# Shaping a nanobody against a Cellvibrio antitoxin

The surface covered by this nanobody is mostly a loop and the helix that follows it, offering exposed backbone, nonpolar side chains and some acidic groups. It belongs to an antitoxin Xre-like helix-turn-helix domain-containing protein from Cellvibrio. All structures and binding effects described here are computed, not measured.

Target sequence: MSLLAATIKQQSSSAFTPEHARAALQWLHKMSGADYWNLAVEEQAELLGGIPKRTYHEWKRRALAGEAVELSRDTLERLSLLLGIAKALQIIAPAERAELAYRWFTTPNQNPVFQGLSPKDYAIARGSIEALYTVRRYYDAARG

Starting nanobody: EVQLVESGGGLVQAGGSLRLSCVASGIIVSKSAIAWYRQPPGNERDWVATIYRSRLAYADSVKGRFTVSRDNAKNTLYLQMNSLEPEDTATYYCWDLKNNIWGQGTLVTVSS

Predicted structure:
């Protein structure tokens, strides 16, 4: 679990600051790497609500430069859901098989709710924040 | 504005083949997740297959017999149904996952 995720949880406030947004975007950039979720930039933008390409590139540029970024409540809620999904997967994965936490999000899931898609592709294909809640609830239930 | 229109249904004997079409407008099928569903008489809709970009997925009941493809120039999806069985009798629908839009369906009847 990244320091960012722990910091966000510890604050337990609904108020999001530009510094929290920056850190969440940095986290998503790292998580999008080939060894993790392996997300194309377009997929990242779609998960955040279908953000225009130019806007998302600017957010990413600022976040990686250490600058604060102001995001809408919808975008922040989507980032929070993605962090929660990542954490839930980390909890579920066997300690000796940590890579499964990353693979499960991007591998086709047999549960009918995903209609033959991976949870990632399901969320992107649906595009709604409700799809991210569906994925989050699925993994919360899998934790027991 | 999004519209899906299925066609190609009809009466076919067991063991036969049929190709269904789903013509889309208001979306680009090559960038969309679209699923085929079927509703047997008196039953609920069952998932049949999904296509999204390079991902193809099929329900176990149709694997090896049904194939989804698309023609991007015509903005059309196809469902090729081979080795048809009476249990495949249903109204077939295509469904756009993002916009939650269903077509009106096309009836397939497989006689023994």
């Amino acid at each position: 679990m990244s320091l960012l995720a722990a910091t966000i949880k510890q604050q337990s406030s609904s108020a999001f600051t530009p510094e929290h947004a920056r850190a969440a975007l940095q986290w998503l950039h790292k998580m999008s790497g080939a060894d993790y979720w392996n997300l194309a930039v377009e997929e990242q933008a779609e998960l955040l609500g279908g953000i225009p390409k130019r806007t998302y590139h600017e957010w990413k540029r600022r976040a990686l430069a250490g600058e604060a970024v102001e995001l809408s409540r919808d975008t922040l809620e989507r980032l929070s859901l993605l962090l929660g999904i990542a954490k839930a997967l980390q909890i579920i994965a066997p300690a000796e098989r940590a890579e499964l936490a990353y693979r499960w999000f991007t591998t086709p899931n047999q549960n009918p709710v995903f209609q033959g898609l991976s949870p990632k592709d399901y969320a992107i294909a649906r595009g709604s924040i409700e799809a991210l809640y569906t994925v989050r609830r699925y993994y919360d239930a899998a934790r027991g | 504005e999004v519209q899906l229109v299925e066609s190609g249904g009809g009466l076919v004997q067991a063991g036969g083949s049929l190709r269904l079409s789903c013509v889309a407008s208001g979306i680009i099928v090559s960038k969309s997740a679209i699923a085929w569903y079927r509703q047997p008489p008196g039953n609920e809709r069952d998932w049949v297959a999904t296509i999204y970009r390079s991902r193809l997925a099929y329900a176990d009941s149709v694997k090896g017999r049904f194939t989804v493809s698309r023609d991007n120039a015509k903005n059309t999806l196809y469902l090729q149904m081979n080795s048809l069985e009476p249990e495949d009798t249903a109204t077939y629908y295509c469904w756009d996952l993002k916009n939650n839009i269903w077509g009106q369906g096309t009836l397939v009847t497989v006689s023994s």

Numbering runs sequentially along each chain, without an antibody numbering scheme. Initially, the binder's Trp47, Thr50, Arg55, Ala57, Trp95 and Leu97 meet target loop residues Pro108, Gln115, Gly116 and Leu117. Binder Tyr52 reaches the helix, and binder Lys98 pairs with target Glu46. Each step is compared with the parent, the best design so far.

## Step 1: Ser32 to Tyr, Tyr52 to Ile, Leu97 to Arg

This variant behaves as a severely compromised binder in the prediction. In the parent, Ser32 in CDR1 has no stable contact, Tyr52 in CDR2 lies against target Leu117, Asp121 and Ala125, and Leu97 in CDR3 touches target Gln115. The variant has no reliable placement, and no single replacement can be blamed.

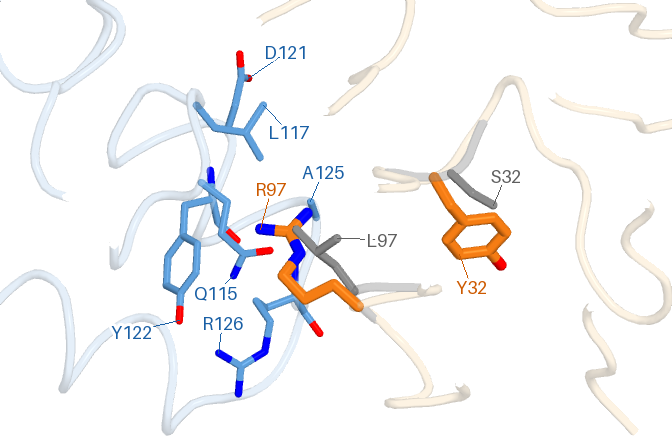
Leu97 to Arg and Ser32 to Tyr, overlaid on the parent's pose near target Gln115 and Arg126, with old side chains gray, new ones orange and target residues blue. The close-ups each come from a single predicted structure, whose polar contacts are dashed; the text counts only contacts that most of the models share.

## Step 2: Thr50 to Trp, Arg53 to Gln, Arg55 to His

Modelled with the target, this CDR2 variant seems a much weaker binder and finds no dependable pose. Thr50 normally hydrogen-bonds to the backbone of target Gln115 and touches Leu117. Arg55 rests on target Pro108, while Arg53 has no steady partner. Tryptophan may crowd the loop, but its effect is not isolated.

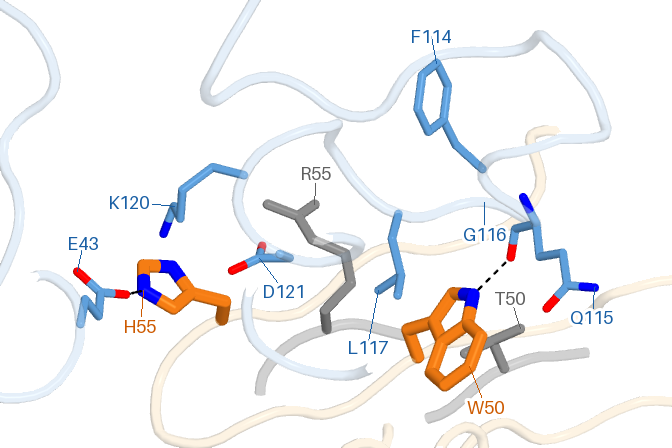
Thr50 to Trp and Arg55 to His, with target Gln115, Gly116 and Leu117.

## Step 3: Tyr52 to Arg

Next to the parent, this variant is predicted to bind far worse, with no well-defined complex. A flexible, charged chain apparently cannot replace the ring against target Leu117 and Ala125, even with acidic Asp121 nearby.

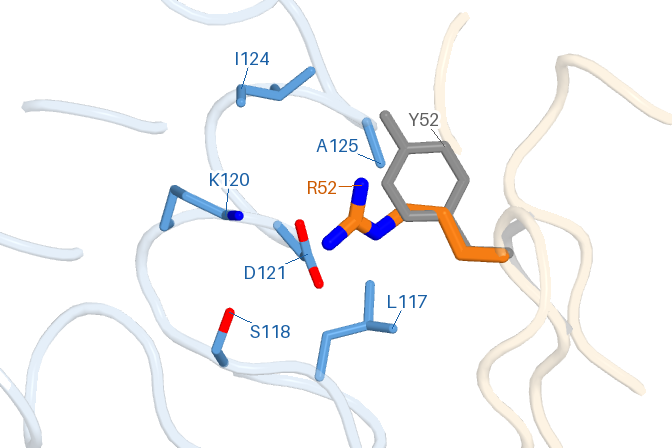
Tyr52 to Arg, overlaid on the parent's pose beside target Leu117, Asp121 and Ala125.

## Step 4: Lys98 to Glu

In predicted binding, this CDR3 replacement makes the binder far inferior to the parent, and its placement becomes uncertain. Lysine forms a salt bridge with target Glu46, so reversing the charge probably turns attraction into repulsion.

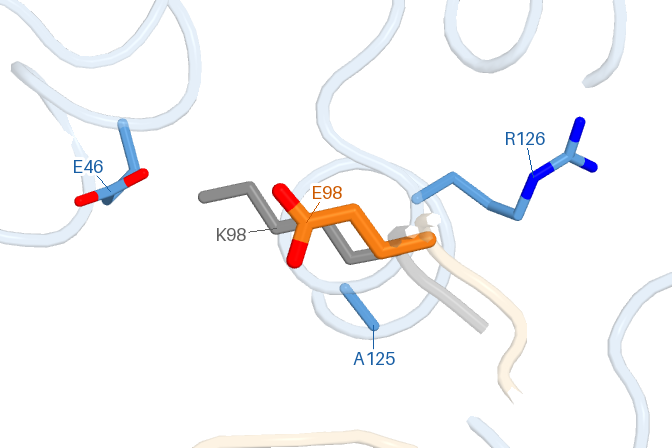
Lys98 to Glu, with target Glu46, Ala125 and Arg126.

## Step 5: Tyr52 to Phe

This replacement is expected to make the binder more potent. The ring keeps target Asp121 and Ala125 and exchanges Leu117 for Ile124. Binder Arg53 gains a salt bridge to target Glu46, while binder Trp95 leaves Gln115. Without its hydroxyl, the ring may better suit the helix's nonpolar face. Phe52 is carried forward.

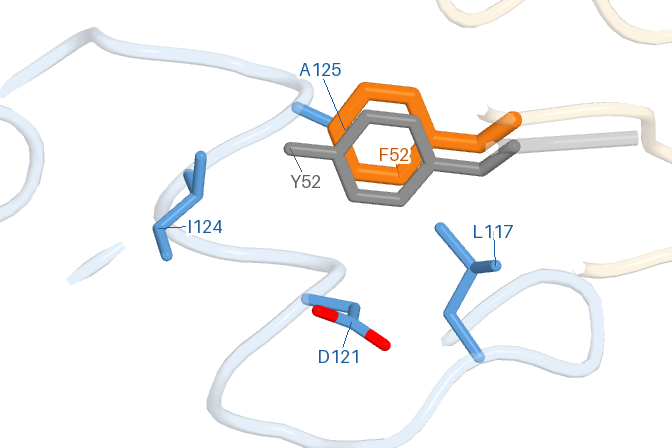
Tyr52 to Phe, with target Leu117, Asp121, Ile124 and Ala125.

## Step 6: Ala33 to Pro, Thr50 to Ser, Phe52 to Tyr

The variant behaves as a badly compromised binder in the model, lacking a credible pose. Proline constrains CDR1 where Ala33 touches target Ala125, serine removes a methyl beside target Leu117, and tyrosine restores the hydroxyl. Any of these could contribute.

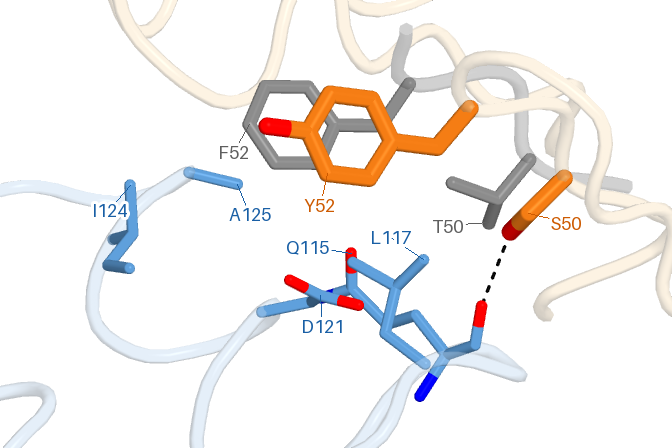
Phe52 to Tyr and Thr50 to Ser, with target Gln115, Leu117 and Ile124.

## Step 7: Phe52 to Pro

Modelled with the target, the proline variant appears much weaker and has no trustworthy pose. Proline probably cannot span target Asp121, Ile124 and Ala125 as phenylalanine does, and it may distort CDR2.

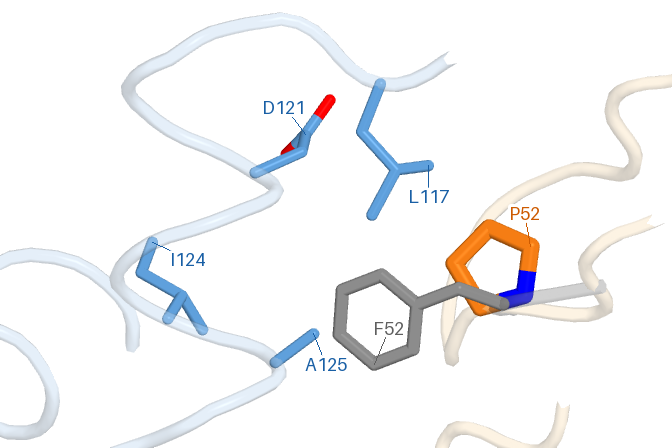
Phe52 to Pro, with target Asp121, Ile124 and Ala125.

## Step 8: Phe52 to Leu

Beside the parent, this variant is predicted to bind far worse. Leucine touches target Leu117 and Asp121 but misses Ile124 and Ala125. Binder Trp95 regains target Gln115, and binder Lys98 replaces Arg53 as the partner of Glu46. Hydrophobicity alone seems insufficient here, and the ring's breadth probably matters.

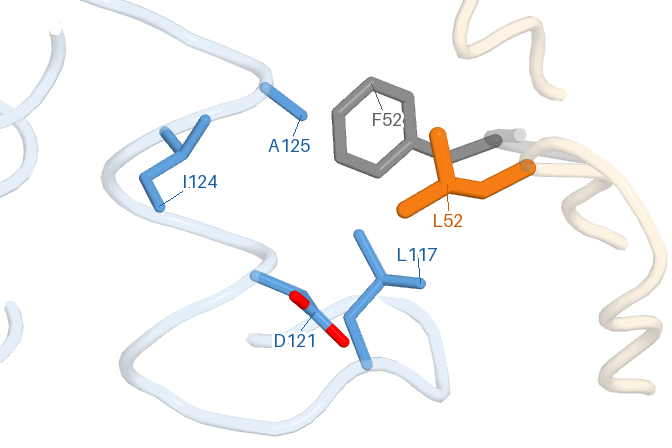
Phe52 to Leu, with target Leu117, Asp121, Ile124 and Ala125.

## Step 9: Ala33 to Gly

In predicted binding, this replacement makes the binder superior to the parent. Glycine only grazes target Ala125, where alanine sits against it, but binder Phe52 now also reaches Leu117 and binder Trp95 returns to Gln115. Removing a methyl may let these neighbours settle more snugly. Gly33 joins the parent.

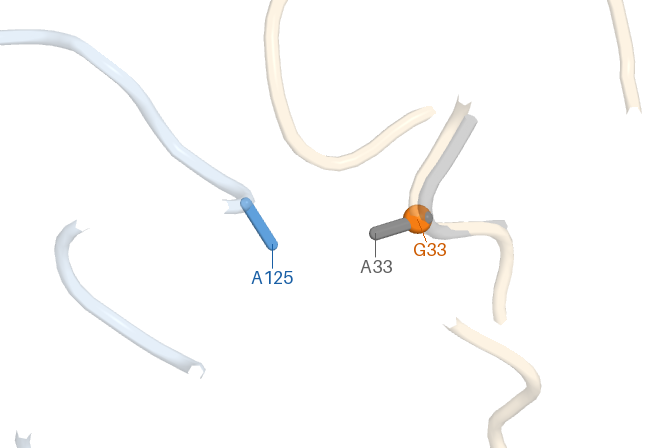
Ala33 to Gly, beside target Ala125.

## Step 10: Phe52 to Tyr

Restoring tyrosine is expected to make the binder less potent. The ring retains target Asp121 and Ala125 but loses Leu117 and Ile124, and target Glu46 switches from binder Arg53 to Lys98. As step 5 suggests, the hydroxyl seems to hinder nonpolar packing.

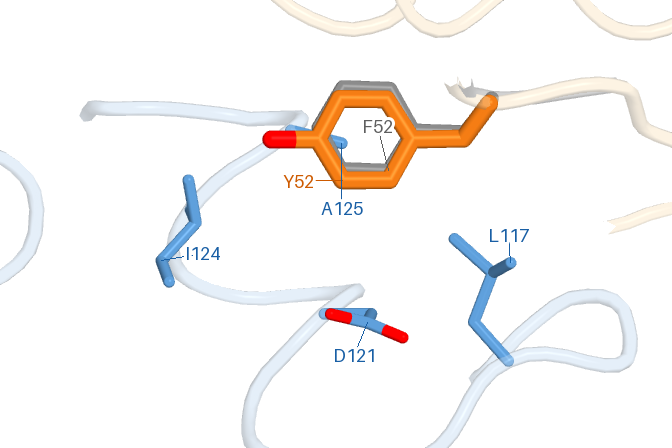
Phe52 to Tyr, with target Leu117, Asp121, Ile124 and Ala125.

## Step 11: Thr50 to Phe, Phe52 to Trp, Lys98 to Trp

This variant behaves as a greatly compromised binder in the calculation, with no convincing placement. It removes the hydroxyl that bonds to target Gln115, enlarges the ring on the helix, and replaces a lysine now lying against target Arg126. Crowding is plausible, though the individual effects are unknown.

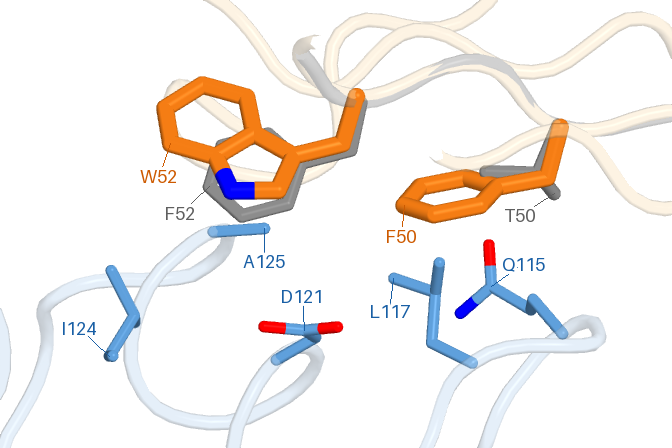
Phe52 to Trp and Thr50 to Phe, overlaid on the parent's pose near target Gln115, Leu117 and Ile124.

## Step 12: Ile34 to Leu, Leu56 to Arg, Leu97 to Met

Modelled with the target, this variant appears a stronger binder. Leu97 has by now settled against target Ala125 and Arg126, with a backbone hydrogen bond to the latter. Methionine keeps these contacts and adds Leu117 and Tyr122. Binder Arg53 moves its salt bridge from target Glu46 to Glu43 and packs there, though close to the positive Lys120.

Methionine's flexible chain may fill the space better. Positions 34 in CDR1 and 56 in CDR2 make no stable target contact before or after, but could act indirectly, so the credit cannot be assigned. All three replacements are kept.

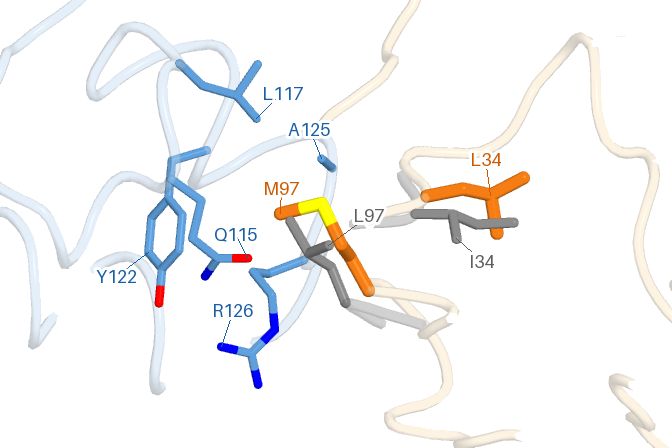
Leu97 to Met and Ile34 to Leu, with target Leu117, Tyr122, Ala125 and Arg126.

## Step 13: Arg55 to Phe

Compared with the parent, this variant is predicted to bind far worse. Arg55 here lies along target Pro108 and Leu117 and hydrogen-bonds to the Gly116 backbone. Phenylalanine packs on this same stretch but loses the bond, perhaps leaving a backbone group unsatisfied.

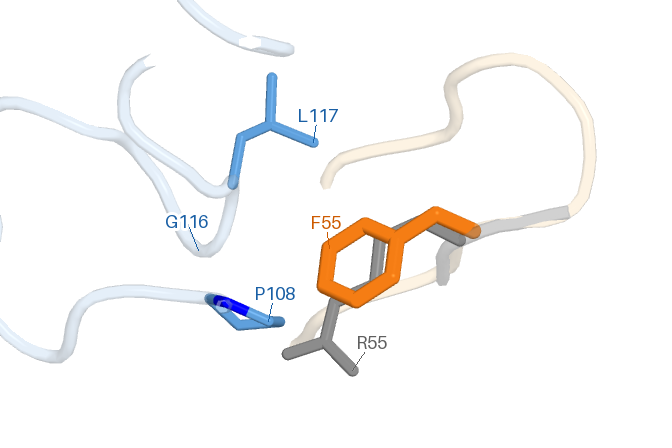
Arg55 to Phe, with target Pro108, Gly116 and Leu117.

## Step 14: Arg55 to Tyr

In predicted binding, tyrosine leaves the binder inferior to the parent. It packs like phenylalanine but preserves the bond to target Gly116, which may explain the milder loss. Binder Arg53 also stops packing on target Glu43. Arginine's charge or flexibility may matter too, though the contacts do not settle this.

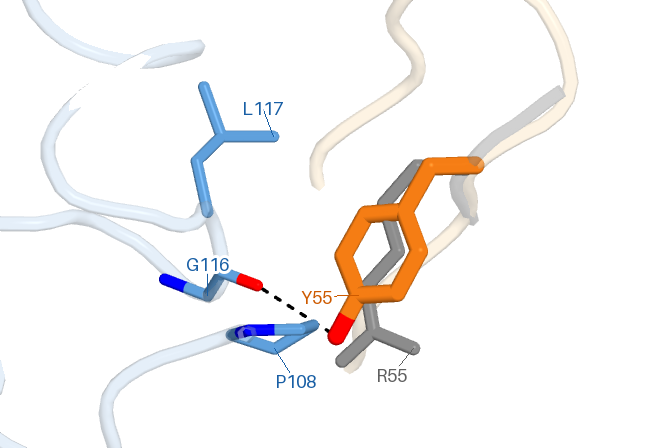
Arg55 to Tyr, with target Pro108, Gly116 and Leu117.

## Step 15: Gly33 to Ala, Arg56 to Leu, Lys98 to Arg

Together these replacements are expected to make the binder less potent. Ala33 presses on target Ala125 again, and position 56 still has no steady contact. Arg98 keeps lysine's salt bridge to target Glu46, bonds to the backbone of Ile124 and Ala125, and trades packing on Arg126 for Gly127. Binder Arg53 loses its packing on Glu43. Step 9 makes alanine a suspect, but arginine at 98 is never tested alone.

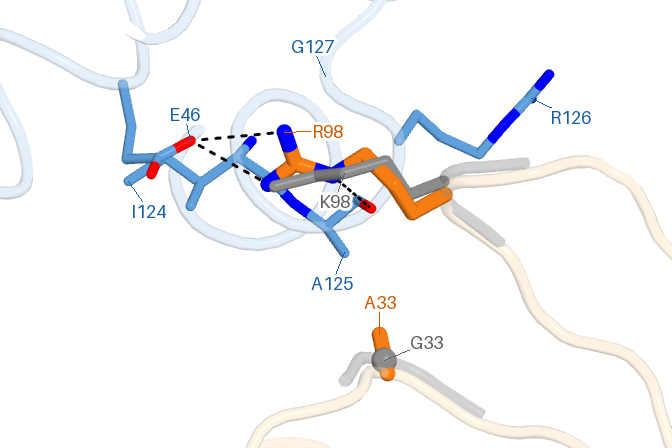
Lys98 to Arg and Gly33 to Ala, with target Glu46, Ala125, Arg126 and Gly127.

## What this target wants from a binder

The best design comes from step 12 and carries Gly33, Leu34, Phe52, Arg56 and Met97. It has a confidently modelled interface and is predicted to bind far better than the starting nanobody.

Final nanobody: EVQLVESGGGLVQAGGSLRLSCVASGIIVSKSGLAWYRQPPGNERDWVATIFRSRRAYADSVKGRFTVSRDNAKNTLYLQMNSLEPEDTATYYCWDMKNNIWGQGTLVTVSS

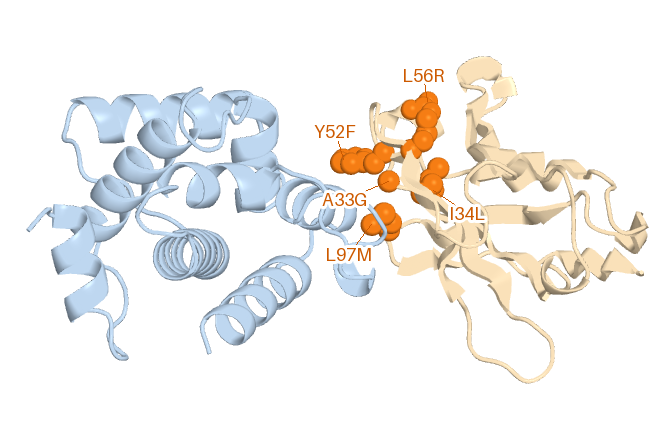
The final complex, with the target pale blue, the binder pale orange and side chains differing from the start as orange spheres.

On the target's helix, the predictions favor phenylalanine at binder position 52, covering Asp121, Ile124 and Ala125, with glycine at 33 apparently making room. Binder Met97 supplies flexible nonpolar packing between target Leu117 and Arg126, although its benefit is seen only in combination.

Along the target's loop, they favor hydrogen bonding combined with packing: binder Thr50 to the Gln115 backbone, and Arg55 to the Gly116 backbone. Binder Tyr37, Trp47, Ala57 and Trp95 complete this cover but remain untested. The target's acidic groups appear to suit positive partners, with binder Arg53 meeting Glu43 and Asp121, and Lys98 meeting Glu46.

The predictions argue against a negative charge at 98, against arginine, proline, leucine or tyrosine at 52, and against rings at 55, especially one that cannot hydrogen-bond. Bulky aromatics at 50 also warrant caution, although that evidence comes only from combined replacements.